The target is an HNH endonuclease domain-containing protein from Moraxella catarrhalis.

Target sequence: MWVHNADCCKVTRANLEKQYGKMNNRYFGNNGEIYWVNPLTNKTEQINKITMINGKPHIKDPLTGKFEDAEKYKVAVDHILPKSYFTKDSRFSKLPKSVQNSIMNSLENLQPMLKSANSSKGSKTELGGKGWDTWKGRKVNADYKTYLQGIQININEQLQDAYKKHNIK

Starting nanobody, numbered sequentially along the chain: EVQLVESGGGLVQAGGSLGLSCSASGLTLKYFRVGWYRQAPGKQREFVARISRNGSAKYADTVKGRFTISRDNAKNTVYLQMNSLKPEDTAVYYCSSRTSLDKRYWGQGTLVTVSS

Predicted complex (target, then binder):
Amino acid sequence: MWVHNADCCKVTRANLEKQYGKMNNRYFGNNGEIYWVNPLTNKTEQINKITMINGKPHIKDPLTGKFEDAEKYKVAVDHILPKSYFTKDSRFSKLPKSVQNSIMNSLENLQPMLKSANSSKGSKTELGGKGWDTWKGRKVNADYKTYLQGIQININEQLQDAYKKHNIK
Amino acid sequence: EVQLVESGGGLVQAGGSLGLSCSASGLTLKYFRVGWYRQAPGKQREFVARISRNGSAKYADTVKGRFTISRDNAKNTVYLQMNSLKPEDTAVYYCSSRTSLDKRYWGQGTLVTVSS
């Protein structure tokens, strides 16, 4: 039995959003490209390219030419201000769920990442202390850390404003 | 060492215009929200304008339509264009940026005097 090539379907915004959740459209190309800011260089690069096969996202292995399930290439969605920053604060669960989601999962707070980079970043923040120092034995780029810091400060200010608005102490 | 330095202040007649600049050293402004504030003699410092990382601007009601905040990330500089100036705009103008939970930077200020 032979299998027809089902590579006729273009990757749509809706398909990417089903796989990775909603994210800023700057991370998604018109032909299934996924971009990220490389933490070691602070440059925008193509992380991979998604192709839809039978309605499921796949990534073509550049060495073999074989399509693999997108989960095998271990691209994750990173919360720039990590989930643990919100959930470790007992005040967060006291906010309405819609407010929790609108801040923690705002488009500003989400980016694609290689899973190994995401694991290395972990729950670290650039809001004080050391932050994210190294990944794969190399220093995380200082300008990239400053990029994260700017986003994290803005998201935290939104969070503090929400606590005040809802009289949560 | 982080420094914010304002420039462009001076004496101007009512109805006139001035452009202020805020330049930074030791801090890459493009990643941060930057604001302009002012303090008239005997008054508390008040918000004037703020520009976000993506270029969106917010203004105090007292300056809307007359003042424009902008940024030039290549020059690491934020500007405040002030048009249709009134004597009530007389103040020391400061730029500021918050970079962490406990760090906010201020410049030393530039004096704007609007004569009637």
């Amino acid at each position: 039995m032979w299998v027809h090539n089902a590579d006729c379907c273009k990757v749509t915004r809706a398909n990417l959003e089903k796989q990775y959740g909603k994210m800023n459209n700057r991370y998604f190309g018109n032909n299934g490209e996924i971009y990220w800011v490389n933490p070691l260089t602070n440059k925008t690069e193509q992380i991979n390219k998604i192709t839809m096969i039978n309605g499921k996202p796949h990534i073509k292995d550049p060495l073999t030419g074989k399509f693999e399930d997108a989960e095998k290439y271990k691209v994750a969605v990173d919360h720039i201000l990590p989930k643990s920053y919100f959930t470790k604060d007992s005040r967060f669960s006291k906010l309405p769920k819609s407010v929790q989601n609108s801040i923690m999962n705002s488009l500003e707070n989400l980016q694609p990442m290689l899973k190994s980079a995401n694991s290395s970043k972990g729950s670290k923040t650039e809001l004080g202390g050391k932050g994210w120092d190294t990944w794969k034995g190399r220093k995380v780029n200082a300008d990239y850390k400053t990029y994260l810091q700017g986003i994290q400060i803005n998201i935290n200010e939104q969070l503090q404003d929400a606590y005040k608005k809802h009289n949560i102490k | 060492e982080v420094q914010l330095v304002e420039s462009g202040g001076g004496l101007v007649q009512a109805g006139g215009s001035l452009g202020l600049s805020c330049s930074a050293s030791g801090l890459t402004l493009k990643y941060f929200r930057v604001g302009w504030y002012r303090q008239a003699p005997g008054k508390q410092r008040e918000f004037v304008a703020r520009i976000s990382r993506n270029g969106s601007a917010k203004y105090a009601d007292t300056v809307k339509g007359r003042f424009t905040i902008s940024r030039d990330n290549a020059k690491n500089t934020v500007y405040l264009q002030m048009n249709s100036l009134k004597p009530e705009d007389t103040a020391v103008y400061y730029c500021s940026s918050r970079t962490s939970l406990d760090k906010r930077y201020w410049g030393q200020g530039t004096l704007v005097t609007v004569s009637s």

All structures and binding effects described here are computed predictions, not measurements.

## S100T and D102E

Both swaps fall in the binder's CDR3, where S100 rests against target L127 and D102 has no steady contact. The pair is predicted to boost binding, and this variant becomes the best design so far. T100 still meets L127, and E102 stays free. Threonine's extra methyl may suit the greasy leucine, though neither swap is tested alone.

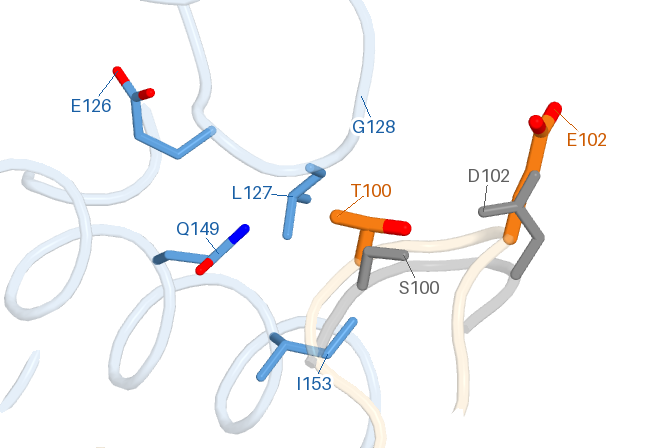
S100T and D102E near target L127, Q149 and I153, with old side chains gray, new ones orange and target residues blue. Each close-up shows one of several predicted models, with close polar atoms joined by dashes; the text follows the consensus of the predictions, so the two can differ.

## Y31I and L101K

In CDR1, Y31 lies against target T146 and Y147, while CDR3's L101 touches target L127 and shares a backbone hydrogen bond with it. Predicted binding is much weaker, and both swaps are dropped. The variant has no reliable placement on the target. Losing a broad ring could explain that, as could putting a charge beside a leucine.

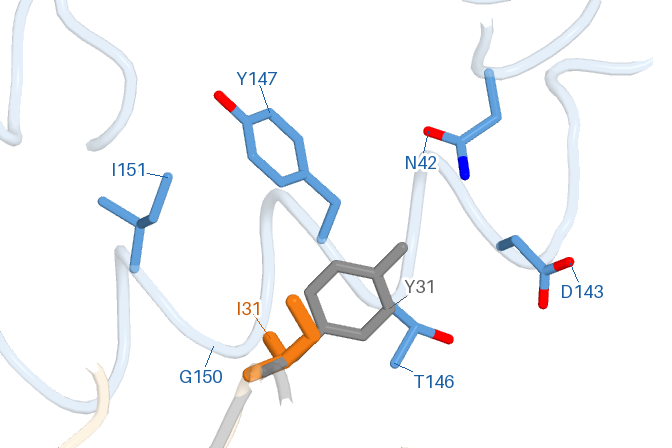
Y31I laid onto the earlier pose, near target T146 and Y147.

## Y31S and T100S

Serine replaces both Y31, the ring against target T146 and Y147, and T100, which touches target L127. This is expected to hurt badly, and the variant, which finds no convincing pose, is set aside. The starting design docked with S100, so suspicion falls mainly on the lost ring.

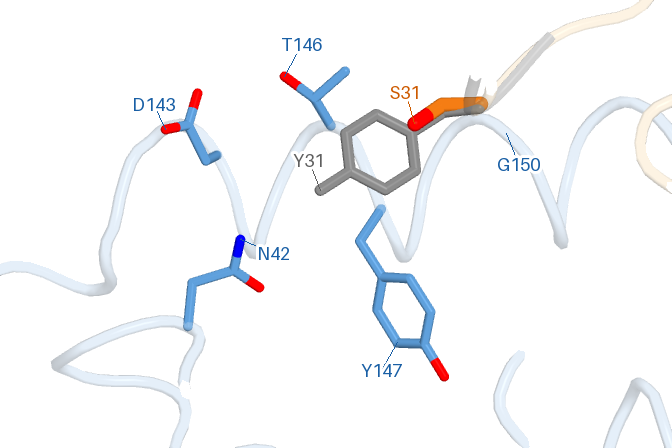
Y31S laid onto the earlier pose, near target D143, T146 and Y147.

## R50N and T99Q

The binder's R50, in CDR2, has no steady partner, and T99 makes a backbone hydrogen bond to target Q149. Predicted binding is stronger, so both swaps carry forward. Q99 keeps that bond and N50 remains off the target, while the binder's T100 loses touch with target L127 and L101 loses its backbone bond there. These contacts do not explain the gain.

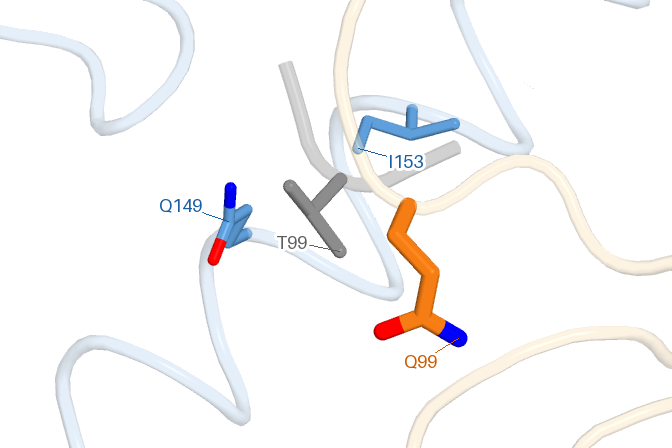
T99Q beside target Q149 and I153.

## F32S and L101R

The binder's F32 covers target T146, Q149 and G150, and L101 now sits against target L127 and N156. Swapping both is predicted to diminish binding sharply, and neither change is kept. No dependable complex emerges. Glycine leaves a flat patch on a helix that a ring can cover and serine probably cannot, and arginine brings charge to a nonpolar contact.

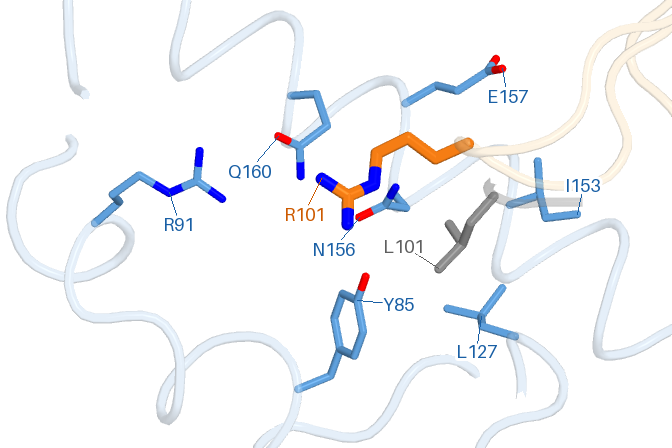
L101R laid onto the earlier pose, near target L127, I153 and N156.

## N54T and L101I

N54 in CDR2 has no lasting contact, whereas L101 touches target L127 and N156. The swaps are predicted to be helpful, making this the best design so far. T54 also stays clear of the target, and I101 keeps L127 but gives up N156. Isoleucine's branching near the backbone may steady the loop, but the contacts show no clear cause, and T54 could contribute.

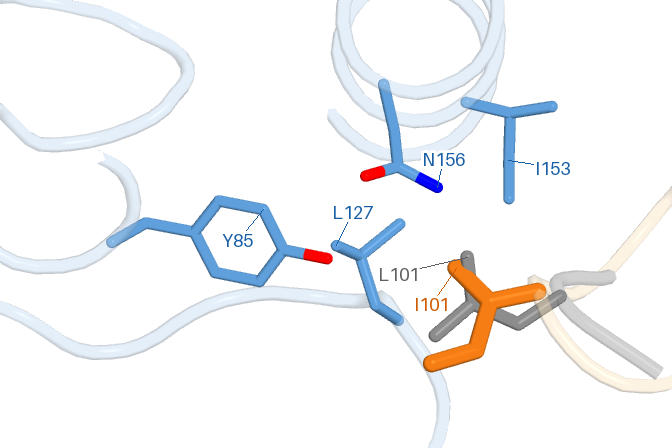
L101I among target Y85, L127, I153 and N156.

## Y31H and R98K

The binder's Y31 now hydrogen-bonds to target N42 and D143 and lies against D143, T146 and Y147. R98 runs along target I153 and E157, forming a salt bridge with the latter. The variant is expected to hurt binding and is not kept. H31 holds the D143 bond and still meets T146 and Y147, but loses N42 and the packing against D143. K98 keeps E157 but leaves I153. Each smaller side chain seems to do only part of the original job.

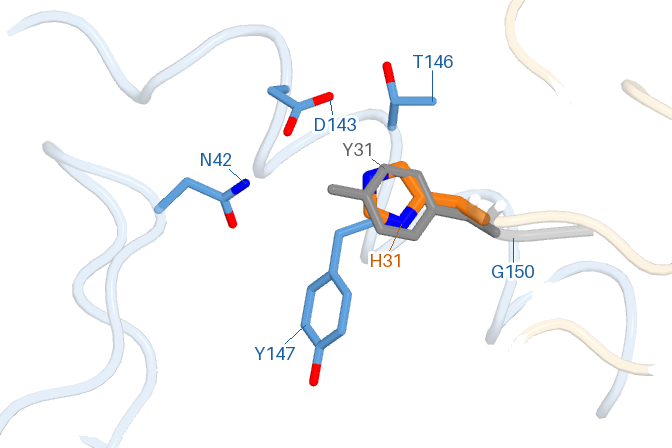
Y31H near target N42, D143, T146 and Y147.

## T28N and I101Y

T28 in CDR1 only grazes target T146, and I101 leans on target L127. Predicted binding is far weaker, so the earlier residues stay. The variant cannot be placed with confidence. Since T28 contributes little contact, the likelier problem is a tyrosine too bulky for a site that accepts leucine and isoleucine.

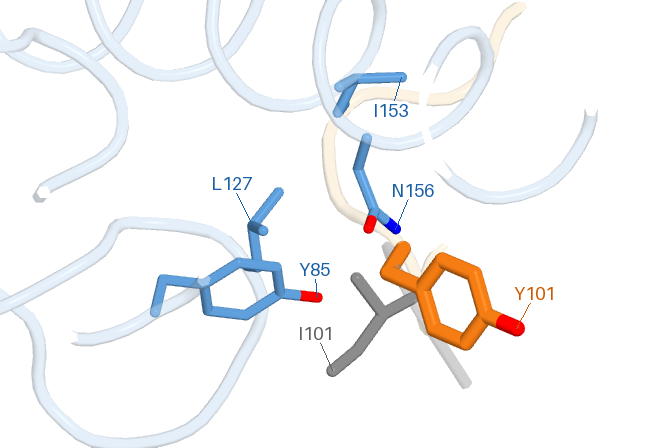
I101Y among target Y85, L127, I153 and N156.

## F32L and R33Y

These swaps alter CDR1 neighbors: F32, over target T146, Q149 and G150, and R33, which hydrogen-bonds to target N154. Together they are predicted to be very harmful and are discarded. No trustworthy pose remains. Leucine is greasy but lacks a flat face, and tyrosine lacks arginine's charge and flexible reach, so either could be responsible.

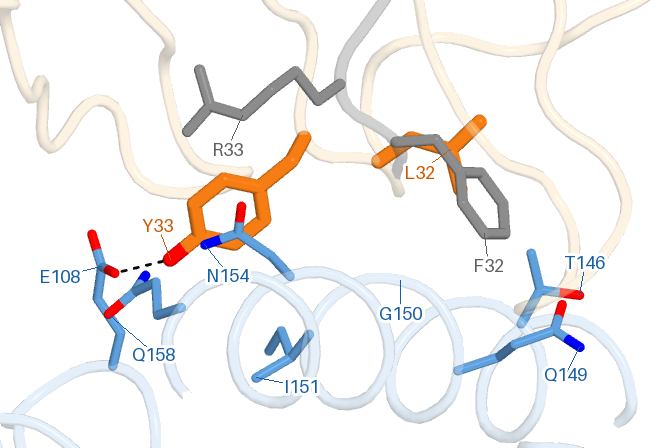
F32L and R33Y near target T146, Q149, G150 and N154.

## K30S and I101L

The binder's K30 forms a salt bridge with target D143, and I101 touches target L127. The pair is predicted to diminish binding greatly and goes no further. S30 has no steady contact, although L101 reaches target L127 and N156, and the binder's F32 picks up target I153. Leucine served at 101 in earlier designs, so the lost salt bridge is the stronger suspect.

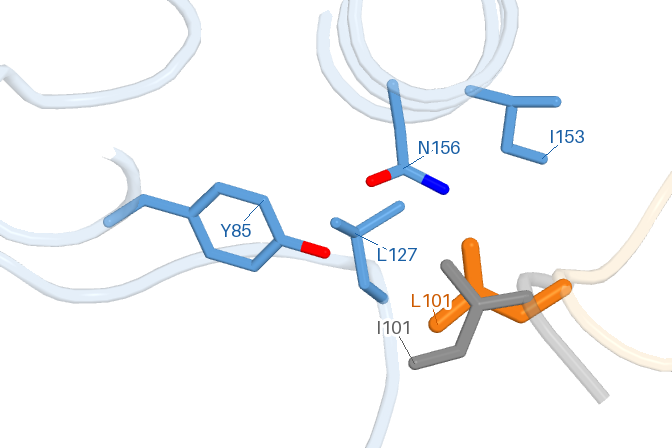
I101L near target L127, I153 and N156.

## Y31V and F32T

Small branched residues replace both CDR1 rings: Y31, which engages target N42, D143, T146 and Y147, and F32, which covers target T146, Q149 and G150. This is expected to hurt severely, and the rings stay. The variant has no credible docked position, probably because valine and threonine are too short to cover that stretch of helix.

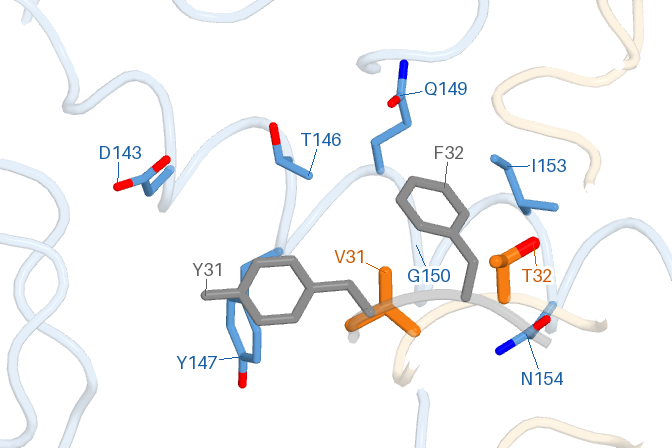
Y31V and F32T along target D143, T146, Y147, Q149 and G150.

## K30E and I101L

Here the binder's K30, the salt-bridge partner of target D143, has its charge reversed, and I101, against target L127, becomes leucine. Predicted binding is much weaker, and the best design so far stands. L101 keeps L127, but E30 finds no partner. An acid would tend to repel D143, which again points to position 30, though the shared leucine swap may add to both losses.

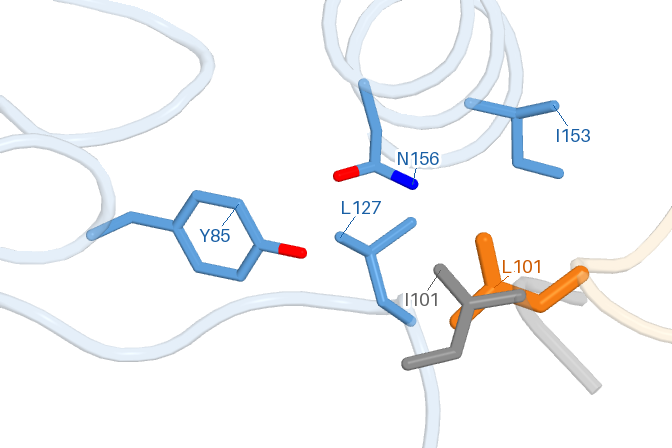
I101L beside target Y85, L127, I153 and N156.

## Y31M and R53Y

Y31 bonds to target N42 and D143 while resting on T146 and Y147. In CDR2, R53 forms a salt bridge with target E108 and lies against I151. Replacing both is predicted to be strongly harmful, so neither swap survives. The pose becomes unreliable. Methionine offers neither ring nor hydroxyl, and tyrosine cannot supply a charge for E108, both plausible costs.

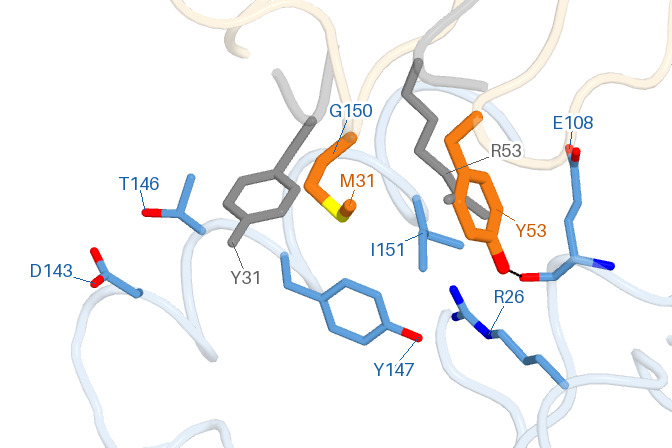
Y31M and R53Y near target E108, D143, T146, Y147 and I151.

## Y31L and R53T

The same binder positions change again, Y31 at target N42, D143, T146 and Y147, and R53 at target E108 and I151. Predicted binding falls steeply, and the variant is dropped. It settles into no clear pose. Leucine's side chain cannot hydrogen-bond, and threonine is short and uncharged, so both sites probably lose their polar contacts.

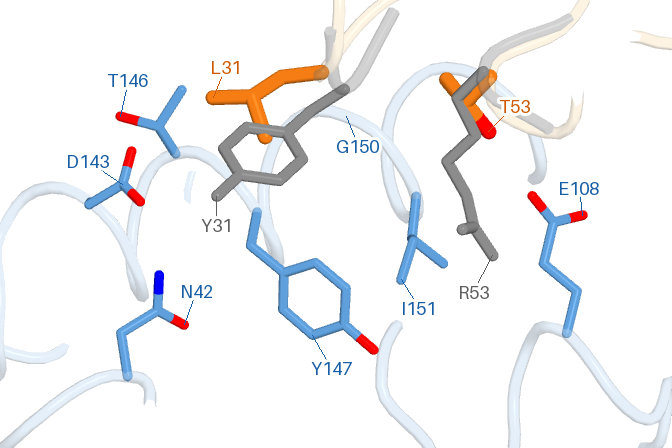
Y31L and R53T laid onto the earlier pose, near target N42, E108, D143, Y147 and I151.

## K30R and Q99V

The binder's K30 pairs with target D143, and Q99 makes a backbone hydrogen bond to target Q149. These swaps are expected to hurt considerably and are not adopted. V99 preserves the backbone bond, as threonine and glutamine did. R30, despite its charge, has no steady contact, and the binder's R104 loses its salt bridge to target E157. The broken ion pairs may explain the drop, suggesting that geometry matters as well as charge.

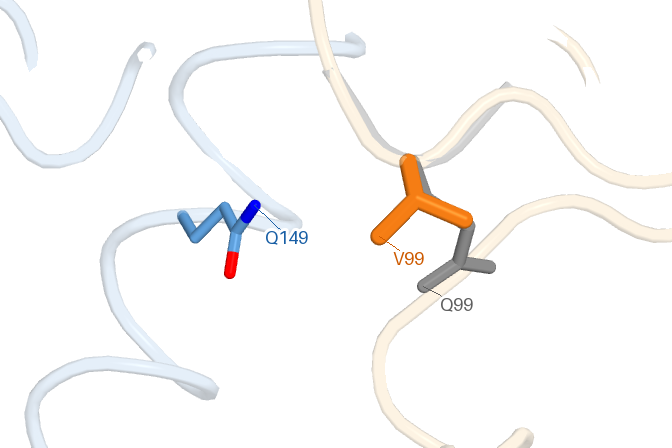
Q99V beside target Q149.

## Y31F and R98H

Y31 loses just its hydroxyl, the natural partner for its bonds to target N42 and D143, while histidine replaces R98, which meets target I153 and E157. The variant is predicted to diminish binding markedly and is left behind. Its placement is uncertain. A ring alone may not suffice at 31, but short, mostly neutral histidine could equally forfeit the E157 salt bridge.

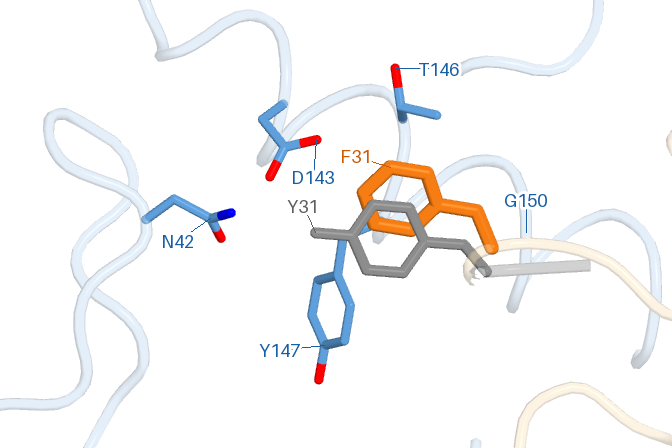
Y31F laid onto the earlier pose, near target N42, D143, T146 and Y147.

## Y31H and F32N

Histidine replaces Y31, at target N42, D143, T146 and Y147, and asparagine replaces F32, over target T146, Q149 and G150. Predicted binding is far weaker, and both swaps are rejected. No well-defined complex forms. H31 still docked when paired with R98K, so the small polar residue at 32 probably accounts for the further damage.

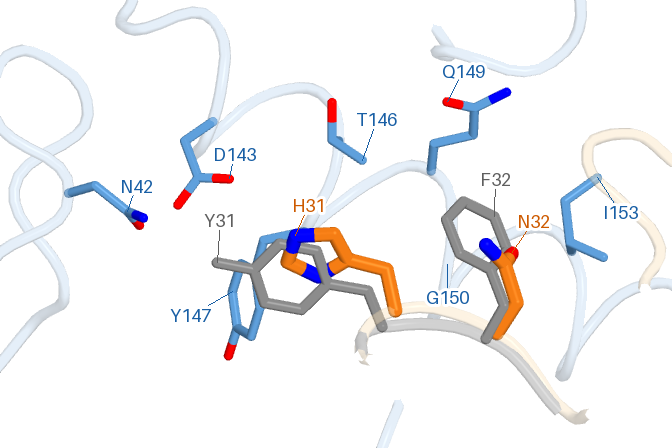
Y31H and F32N along target D143, T146, Y147, Q149 and G150.

## The final design

The best design overall carries R50N, N54T, T99Q, S100T, L101I and D102E. Its predicted binding is much stronger than the starting nanobody's, and its interface is modelled with confidence.

Final sequence: EVQLVESGGGLVQAGGSLGLSCSASGLTLKYFRVGWYRQAPGKQREFVANISRTGSAKYADTVKGRFTISRDNAKNTVYLQMNSLKPEDTAVYYCSSRQTIEKRYWGQGTLVTVSS

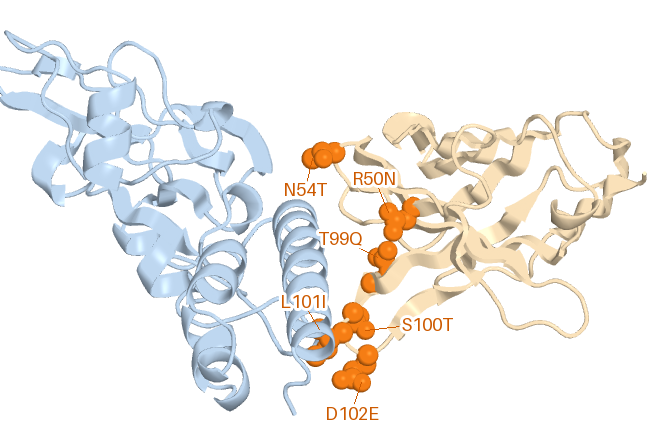
The whole final complex, with the target pale blue, the binder pale orange and side chains that differ from the start as orange spheres.

## What this target wants

The predictions favor a binder that covers the target's helical surface from D143 to E157 with aromatic rings flanked by positive charges. Because the swaps came in pairs, each preference is an inference.

In CDR1, they favor tyrosine at 31, whose ring meets target T146 and Y147 and whose hydroxyl can bond to N42 and D143, and phenylalanine at 32, over target T146, Q149 and G150. Lysine is preferred at 30 for target D143, where even arginine fails to hold the salt bridge.

Arginines supply most of the remaining polar contacts: the binder's R33 with target N154, R53 with E108, and R98 and R104 with E157. R53 and R98 also lie against target I151 and I153, respectively, so length probably counts alongside charge. Position 101 suits a medium-sized aliphatic residue against target L127, with isoleucine in the best design. Position 99 bonds to target Q149 through its backbone.

The predictions argue against shrinking the CDR1 rings, removing the basic residues that pair with the target's acids, or putting charge or a bulky ring at 101. The modelled gains come with conservative or peripheral swaps that leave the CDR1 anchors in place.